Mutations in an antibody Fv against an Alteromonas helix-hairpin-helix protein

The target is the helix-hairpin-helix DNA-binding motif class 1 domain-containing protein of Alteromonas lipolytica.

Target sequence, possibly a single domain: MTLAMLGGFSQASADSLTMTDEVKQVASTEALLNINTASLEQLMALPGIGKSKAAAIIQYREAQGPFTSIDDLINVKGIGHKMLAKLTGAIEAR

Starting Fv, with each chain numbered sequentially: VH: QVQLQESGPGLVAPSQSLSITCTVSGFSEKVYIDNWVRQPPGKGLEWLGMIRGNGGTTYNSALKSRLSISKDNSKSQVFLKMNSLHTDDTARYYCARQPSPTMDYWGQGTTVTVSS VL: DIVLTQSPASLSASVGETVTITCRASGNVGSRLAWYQQKQGKSPQLLVYYIDLLGDGVPSRFSGSGSGTQYSLKINSLQPDDFGSYYCQHFLGVYTFGGGTKLEIK

A model of the two together, with the target as the first chain:
Amino acid sequence: MTLAMLGGFSQASADSLTMTDEVKQVASTEALLNINTASLEQLMALPGIGKSKAAAIIQYREAQGPFTSIDDLINVKGIGHKMLAKLTGAIEAR
Amino acid sequence: QVQLQESGPGLVAPSQSLSITCTVSGFSEKVYIDNWVRQPPGKGLEWLGMIRGNGGTTYNSALKSRLSISKDNSKSQVFLKMNSLHTDDTARYYCARQPSPTMDYWGQGTTVTVSS
Amino acid sequence: DIVLTQSPASLSASVGETVTITCRASGNVGSRLAWYQQKQGKSPQLLVYYIDLLGDGVPSRFSGSGSGTQYSLKINSLQPDDFGSYYCQHFLGVYTFGGGTKLEIK
């Protein structure tokens, strides 16, 4: 099914959802990953983001509340300016 | 060196309230959650609740009506209050700081005995 | 709330053996599962988080696995210092600990 099945918007945690790769055809044209709801697995799909960094992103939003801007990612352990630059254009903070 | 130290009353009568203070020193990270966990004698760990950096709290559902967690960042202190104590509340009470998804730093715990 | 059921409740093993402890969740906790070790008279210490990430300084003979509602901690080549109690814990919403597994020297 489509990436619109990022149905991580539901009451369930984004971590509890799985996505089918088969229907992600042109989703890249519009779908930014929302760092405030993304699951561990979704975050790991980002360039340069392994499991440890994905866990750190989730820890930040759990501890401090939702990111208000993607620029706030600089406050996450292991994410510097170079990494943030690579992520710009793939993520959003809604 | 990170240190967490719990300070509590030791002995408390049933129906009274429990207040425990966790004092944290040597901690330099800005992102963390503080947790309270207890362990009755000879039994397992029971999570009581947490307070986030933004002040938001979440509590063990069975104990929520009796629990209050607060903090004073200027003193590096986290507080647990539990009302309407029962003898079943006898336990060692820990504070634990969570700079990552898990509780990496623990105090030594303080024993609270609820008895007449 | 999600209940974590550990098995076995206690386990005897010899130094050098490999043991596996299991944790079953009453609901899907996804990847939000951790393991703690507690030695007699000491505070708990983190071993594993997000199913299979080792905590800092944890030897590689510890490993975690699982998904959905079923998770395991494996300890290869037991050392004398490994005896104690082990707890699984989920960190999805309201946290809970498993009932614990006591690992004793045979």

All structures and effects described here are computational predictions, judged at the binding interface rather than measured.

The first mutant combines heavy-chain G53P with light-chain S31G and L53V, and ranks lower than the starting design. Originally, heavy-chain Gly53 in CDR-H2 makes a backbone hydrogen bond with target Ala63, light-chain Ser31 grazes target Leu40 and Glu41, and light-chain Leu53 rests against target Lys51. The mutant cannot be placed reliably on the target. Proline restricts the backbone and lacks an amide hydrogen, which could disturb the Ala63 bond, but any of these mutations may be responsible.

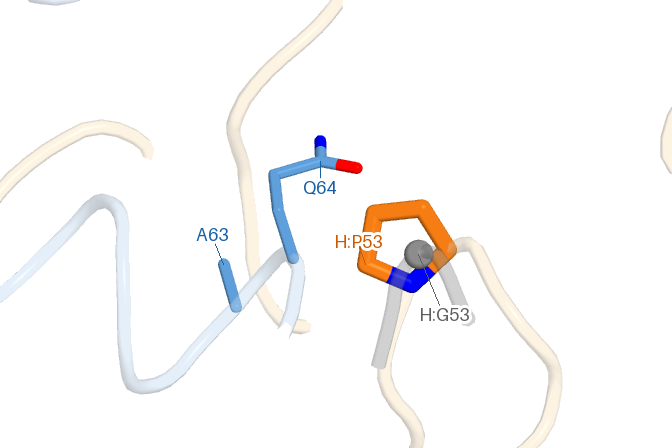
Heavy-chain G53P beside target Ala63 and Gln64, with the old side chain gray, the new one orange and target residues blue. Dashes in these pictures mark polar contacts in a single prediction; a bond that most other predictions lack is treated as absent in the text.

Heavy-chain P101D, in CDR-H3, is predicted to be harmful. Pro101 lightly touches target Ala55 and Gln59, whereas the aspartate mutant has no dependable binding pose. A charge probably suits this uncharged patch poorly, and the loop may also miss proline's rigidity.

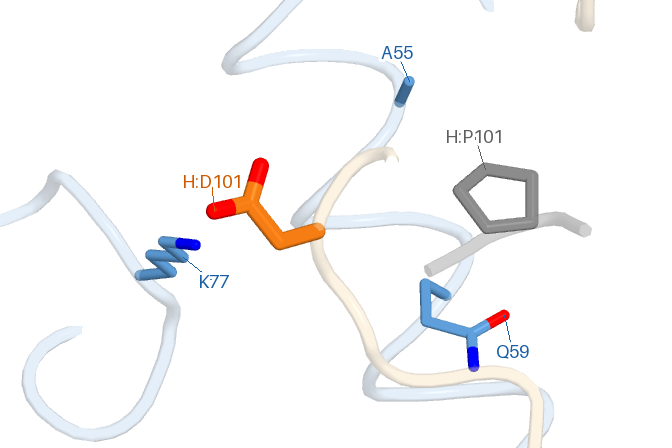
Heavy-chain P101D, overlaid on the earlier design's pose, with target Ala55, Gln59 and Lys77.

Light-chain S31L, in CDR-L1, is predicted to be deleterious. Serine only brushes target Leu40 and Glu41, yet with leucine the pose becomes uncertain. A small polar group may be a better neighbor for the glutamate than a larger hydrophobic one.

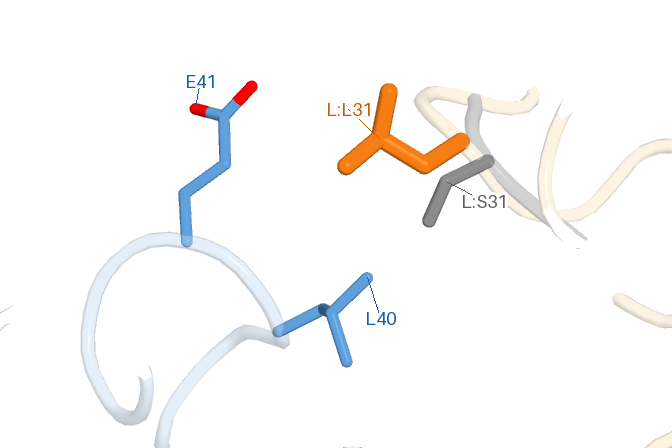
Light-chain S31L with target Leu40 and Glu41.

Heavy-chain M103T ranks higher and becomes the working design. Neither residue at this CDR-H3 position makes steady contact with the target. However, heavy-chain Pro101 gains packing against target Ala56, and light-chain Leu53 shifts from target Lys51 to Ser52. The smaller side chain may act indirectly, by letting the loop settle differently.

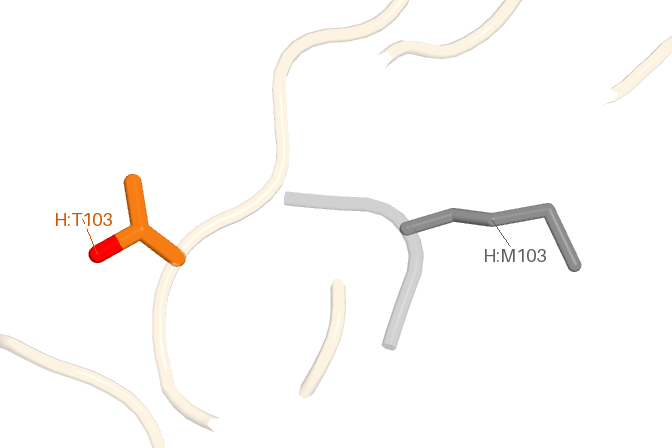
Heavy-chain M103T, with the old binder overlaid on the new pose and no target residue close enough to draw.

Together, heavy-chain G53T and P101A and light-chain I51L are predicted to be harmful. Heavy-chain Thr53 keeps the backbone bond to target Ala63 and adds packing on Gln64, while light-chain position 51 skims target Lys51 either way. Heavy-chain Pro101 lies against target Ala55, Ala56 and Gln59, but alanine hardly reaches Ala55. Losing the ring's packing is the likeliest cause, although this mutant does not isolate it.

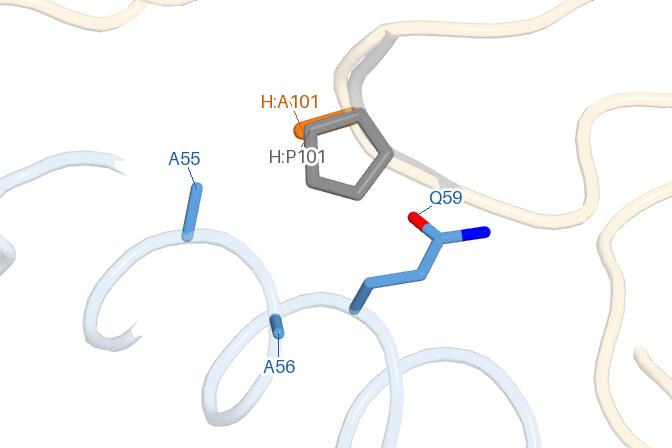
Heavy-chain P101A with target Ala55, Ala56 and Gln59.

Light-chain V29N, in CDR-L1, is predicted to be neutral and is not kept. Valine's faint contact with target Asp15 disappears, and nearby light-chain Ser31 gains a hydrogen bond to target Glu41, with no net benefit.

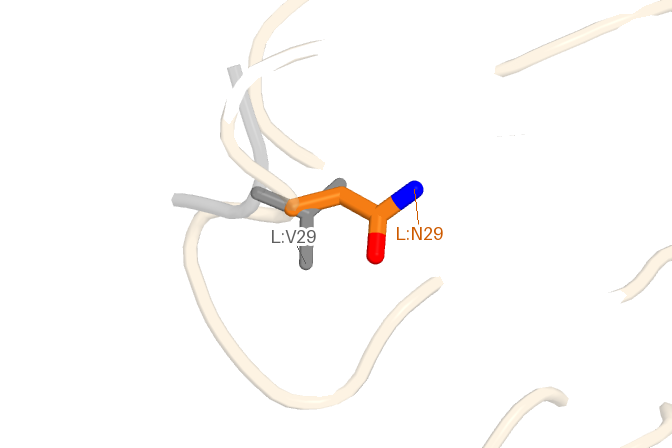
Light-chain V29N, with no target residue close enough to draw.

The combination of heavy-chain V31I and I33H with light-chain D52S ranks far lower. In the working design, heavy-chain Val31 of CDR-H1 packs against target Tyr60 and Gln64, Ile33 meets target Ala63, and light-chain Asp52 of CDR-L2 forms a salt bridge with target Lys51. No convincing pose remains. Serine cannot replace the charge, and the heavy-chain substitutions may fit poorly against the helix, but their effects cannot be separated.

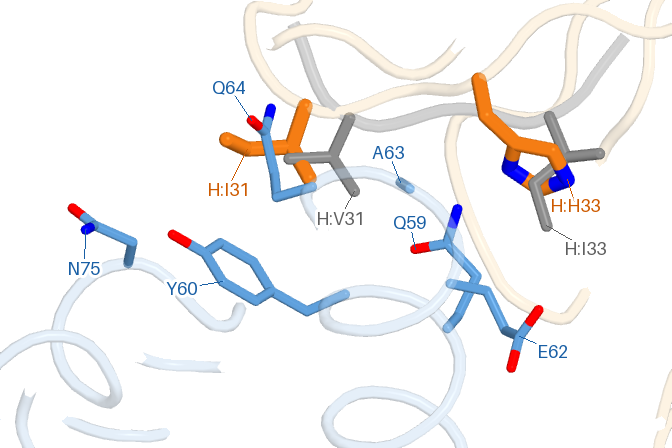
Heavy-chain V31I and I33H with target residues including Tyr60, Ala63 and Gln64.

Light-chain Y50G, in CDR-L2, is predicted to be strongly deleterious. Tyr50 packs against target Leu40 and Ala55 and makes a backbone hydrogen bond to Lys51; the glycine mutant has no reliable pose. Removing the ring probably uncovers this hydrophobic patch and loosens the backbone that supplies the bond.

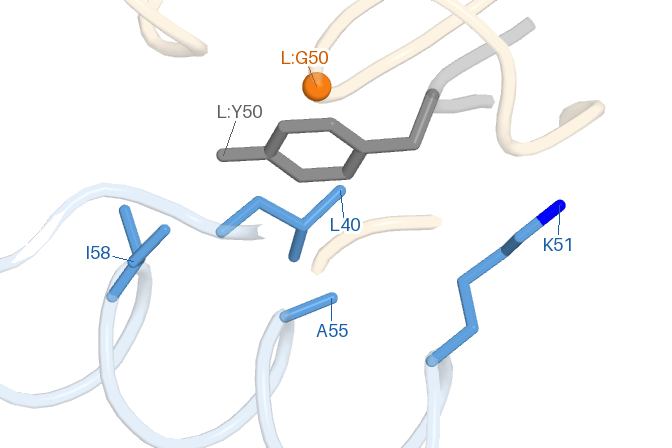
Light-chain Y50G with target Leu40, Lys51, Ala55 and Ile58.

Heavy-chain I33Q is predicted to be harmless, though it offers no gain and is dropped. Glutamine gives up isoleucine's contact with target Ala63, and heavy-chain Pro101 loses its packing on target Gln59. Meanwhile, light-chain Ser31 hydrogen-bonds to target Glu41 and light-chain Tyr50 packs against target Lys51, which may compensate.

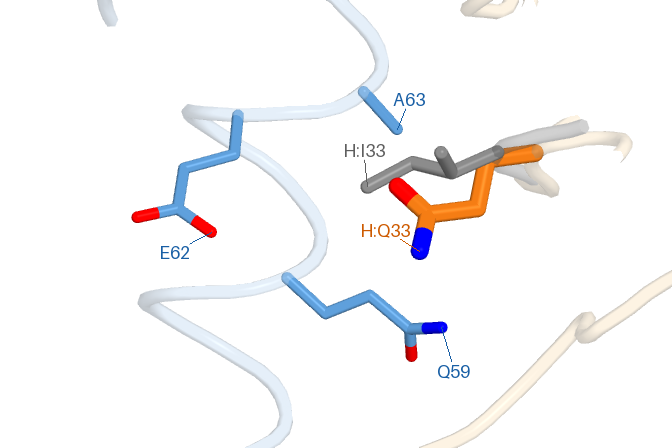
Heavy-chain I33Q with target Gln59, Glu62 and Ala63.

Light-chain V29F ranks about level with the working design, which stays as it is. Like asparagine, phenylalanine loses the marginal touch on target Asp15, and the bond from light-chain Ser31 to target Glu41 appears again. That such different side chains are tolerated suggests the position contributes little.

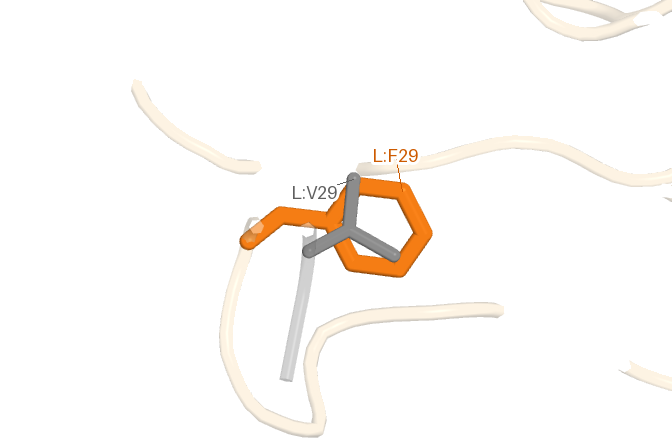
Light-chain V29F, with no target residue within drawing range.

Heavy-chain T102D is predicted to be strongly beneficial and joins M103T in the working design. Threonine at this CDR-H3 position has no stable target contact, but aspartate forms a salt bridge with Lys77 in a target loop. Light-chain Leu53 also regains its packing on target Lys51. The new charge pair is a plausible source of the gain. Aspartate is harmful one position earlier, so placement appears to matter.

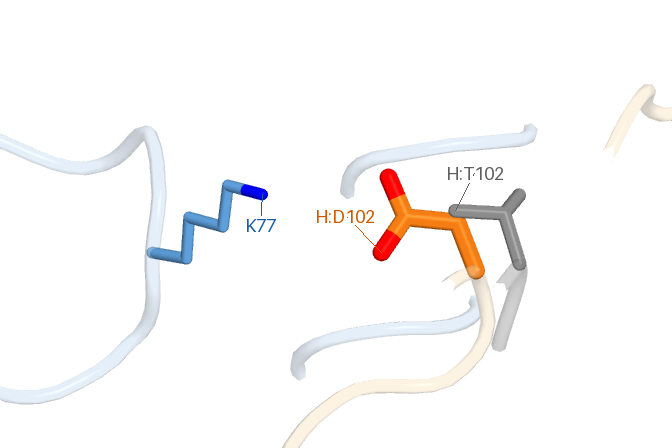
Heavy-chain T102D with target Lys77.

Heavy-chain V31A, the heavy-chain reversion D102T and light-chain Y49N are together predicted to be neutral, and none is adopted. Heavy-chain Ala31 still packs against target Tyr60 and Gln64. The Lys77 salt bridge disappears, as do the weak contacts of light-chain framework Tyr49 with target Ser52 and Ala55 and the packing of light-chain Leu53 on target Lys51. The contacts do not explain why these losses cost so little. The other mutations may offset the reversion, so the bridge does not seem essential in every setting.

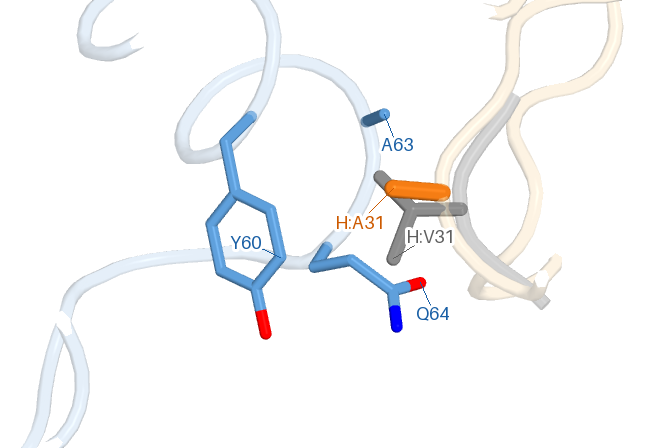
Heavy-chain V31A, with the old binder overlaid on the new pose, beside target Tyr60, Ala63 and Gln64.

Heavy-chain Q98E, in CDR-H3, ranks far lower. Both residues make a backbone hydrogen bond to target Gln59, so the contacts give no explanation. Because the side chains are nearly the same shape, the added negative charge is the suspect, perhaps because it is costly to bury here.

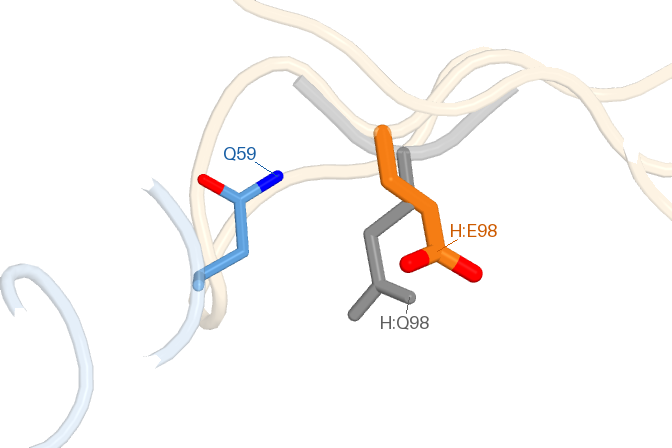
Heavy-chain Q98E with target Gln59.

Heavy-chain G53T with light-chain G30D and L92K is predicted to be helpful, and all are carried forward. By now heavy-chain Gly53 only grazes target Ala63, and threonine restores the backbone hydrogen bond, possibly by steadying CDR-H2. The light-chain positions, in CDR-L1 and CDR-L3, have no steady target contact before or after. G53T makes the visible difference but cannot take sole credit, especially as it also appears in an earlier, lower-ranked combination.

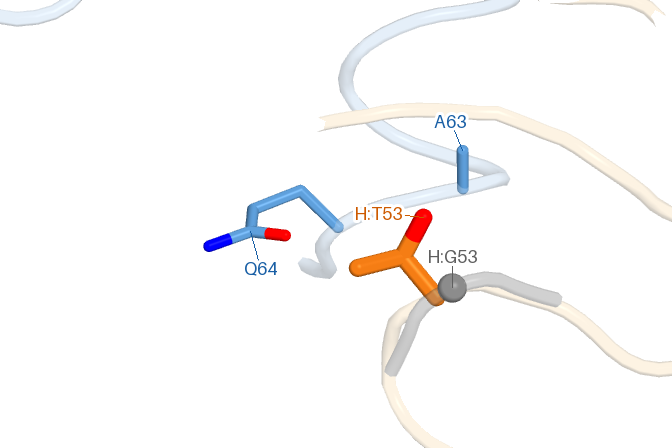
Heavy-chain G53T with target Ala63 and Gln64.

A mutant carrying heavy-chain R52A and light-chain R32K and L53Y is predicted to be very harmful. Heavy-chain position 52 still packs against target Ala63, but the salt bridge from light-chain Arg32 to target Glu62 dwindles to a slight touch with the shorter lysine. Light-chain Tyr53 keeps leucine's contact with target Lys51 but not with Ser52, and heavy-chain Ile33 loses target Gln59. A new salt bridge from heavy-chain Glu29 to target Lys77 and packing of heavy-chain Thr53 on target Gln64 do not make up the difference. The lost Glu62 bridge is a likely contributor, though it is not tested alone.

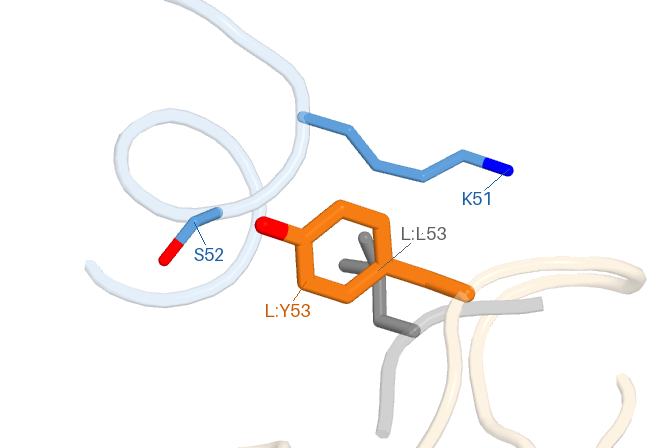
Light-chain L53Y with target Lys51 and Ser52.

Heavy-chain D104Q ranks higher and enters the working design. Neither side chain at this CDR-H3 position steadily touches the target, so the contacts leave the gain unexplained. Removing the charge may affect the loop's shape or its electrostatics.

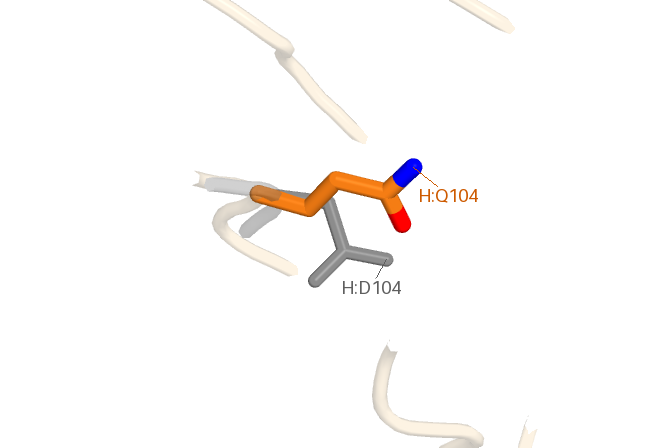
Heavy-chain D104Q, with no target residue near enough to draw.

Heavy-chain T53Q is predicted to be deleterious. The backbone bond to target Ala63 survives, but heavy-chain Ile33 loses its packing on target Gln59, and light-chain Arg32 comes close to the like charge of target Arg61. The longer, more flexible glutamine may position the loop less well than threonine does.

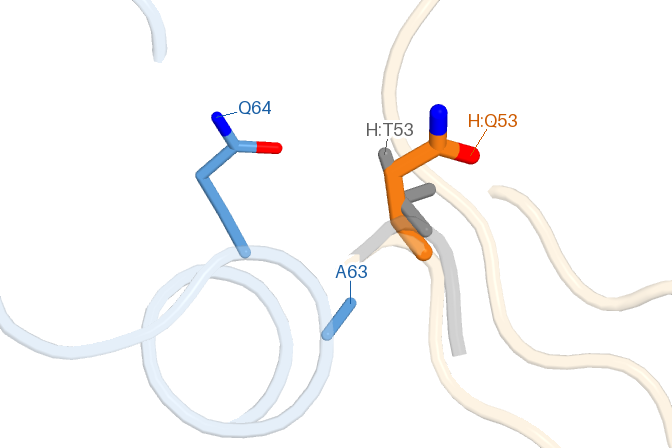
Heavy-chain T53Q with target Ala63 and Gln64.

The best design overall carries heavy-chain G53T, T102D, M103T and D104Q and light-chain G30D and L92K. It ranks far higher than the starting design, and its interface is predicted with confidence.

Final sequence: VH: QVQLQESGPGLVAPSQSLSITCTVSGFSEKVYIDNWVRQPPGKGLEWLGMIRTNGGTTYNSALKSRLSISKDNSKSQVFLKMNSLHTDDTARYYCARQPSPDTQYWGQGTTVTVSS VL: DIVLTQSPASLSASVGETVTITCRASGNVDSRLAWYQQKQGKSPQLLVYYIDLLGDGVPSRFSGSGSGTQYSLKINSLQPDDFGSYYCQHFKGVYTFGGGTKLEIK

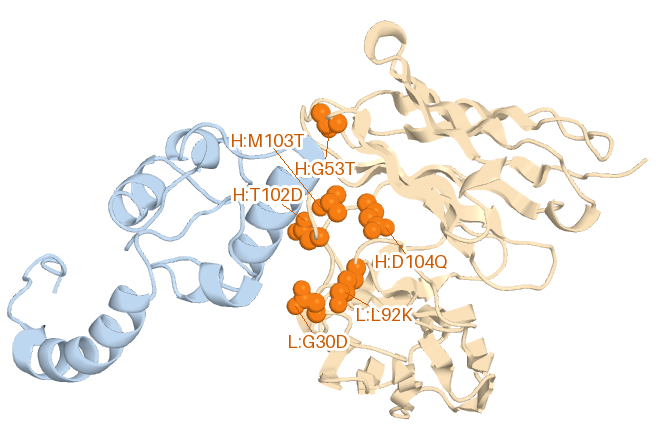
The final complex, with the target pale blue, the binder pale orange and side chains that differ from the start as orange spheres.

The predictions favor a binder that covers the target's helical surface from Lys51 to Gln64 with nonpolar packing and backbone hydrogen bonds. Light-chain Tyr50 supplies a large ring for target Leu40 and Ala55, heavy-chain Pro101 a compact one for target Ala55, Ala56 and Gln59, and heavy-chain Gln98 a neutral neighbor for Gln59. Heavy-chain Thr53 and Asn54 bond to the backbone of target Ala63, and heavy-chain Arg52 to that of Glu62. A small hydrophobic residue at heavy-chain 31 suits target Tyr60 and Gln64.

Around this core, the predictions favor complementary charges: light-chain Asp52 for target Lys51, light-chain Arg32 for target Glu62, and heavy-chain Asp102 for target Lys77, although only the last is tested alone. Threonine at heavy-chain 103 and glutamine at 104 help without steady target contact. The changes to avoid are acidic residues at heavy-chain 98 or 101, loss of the light-chain Tyr50 ring, leucine at light-chain 31, and glutamine or, less certainly, proline at heavy-chain 53.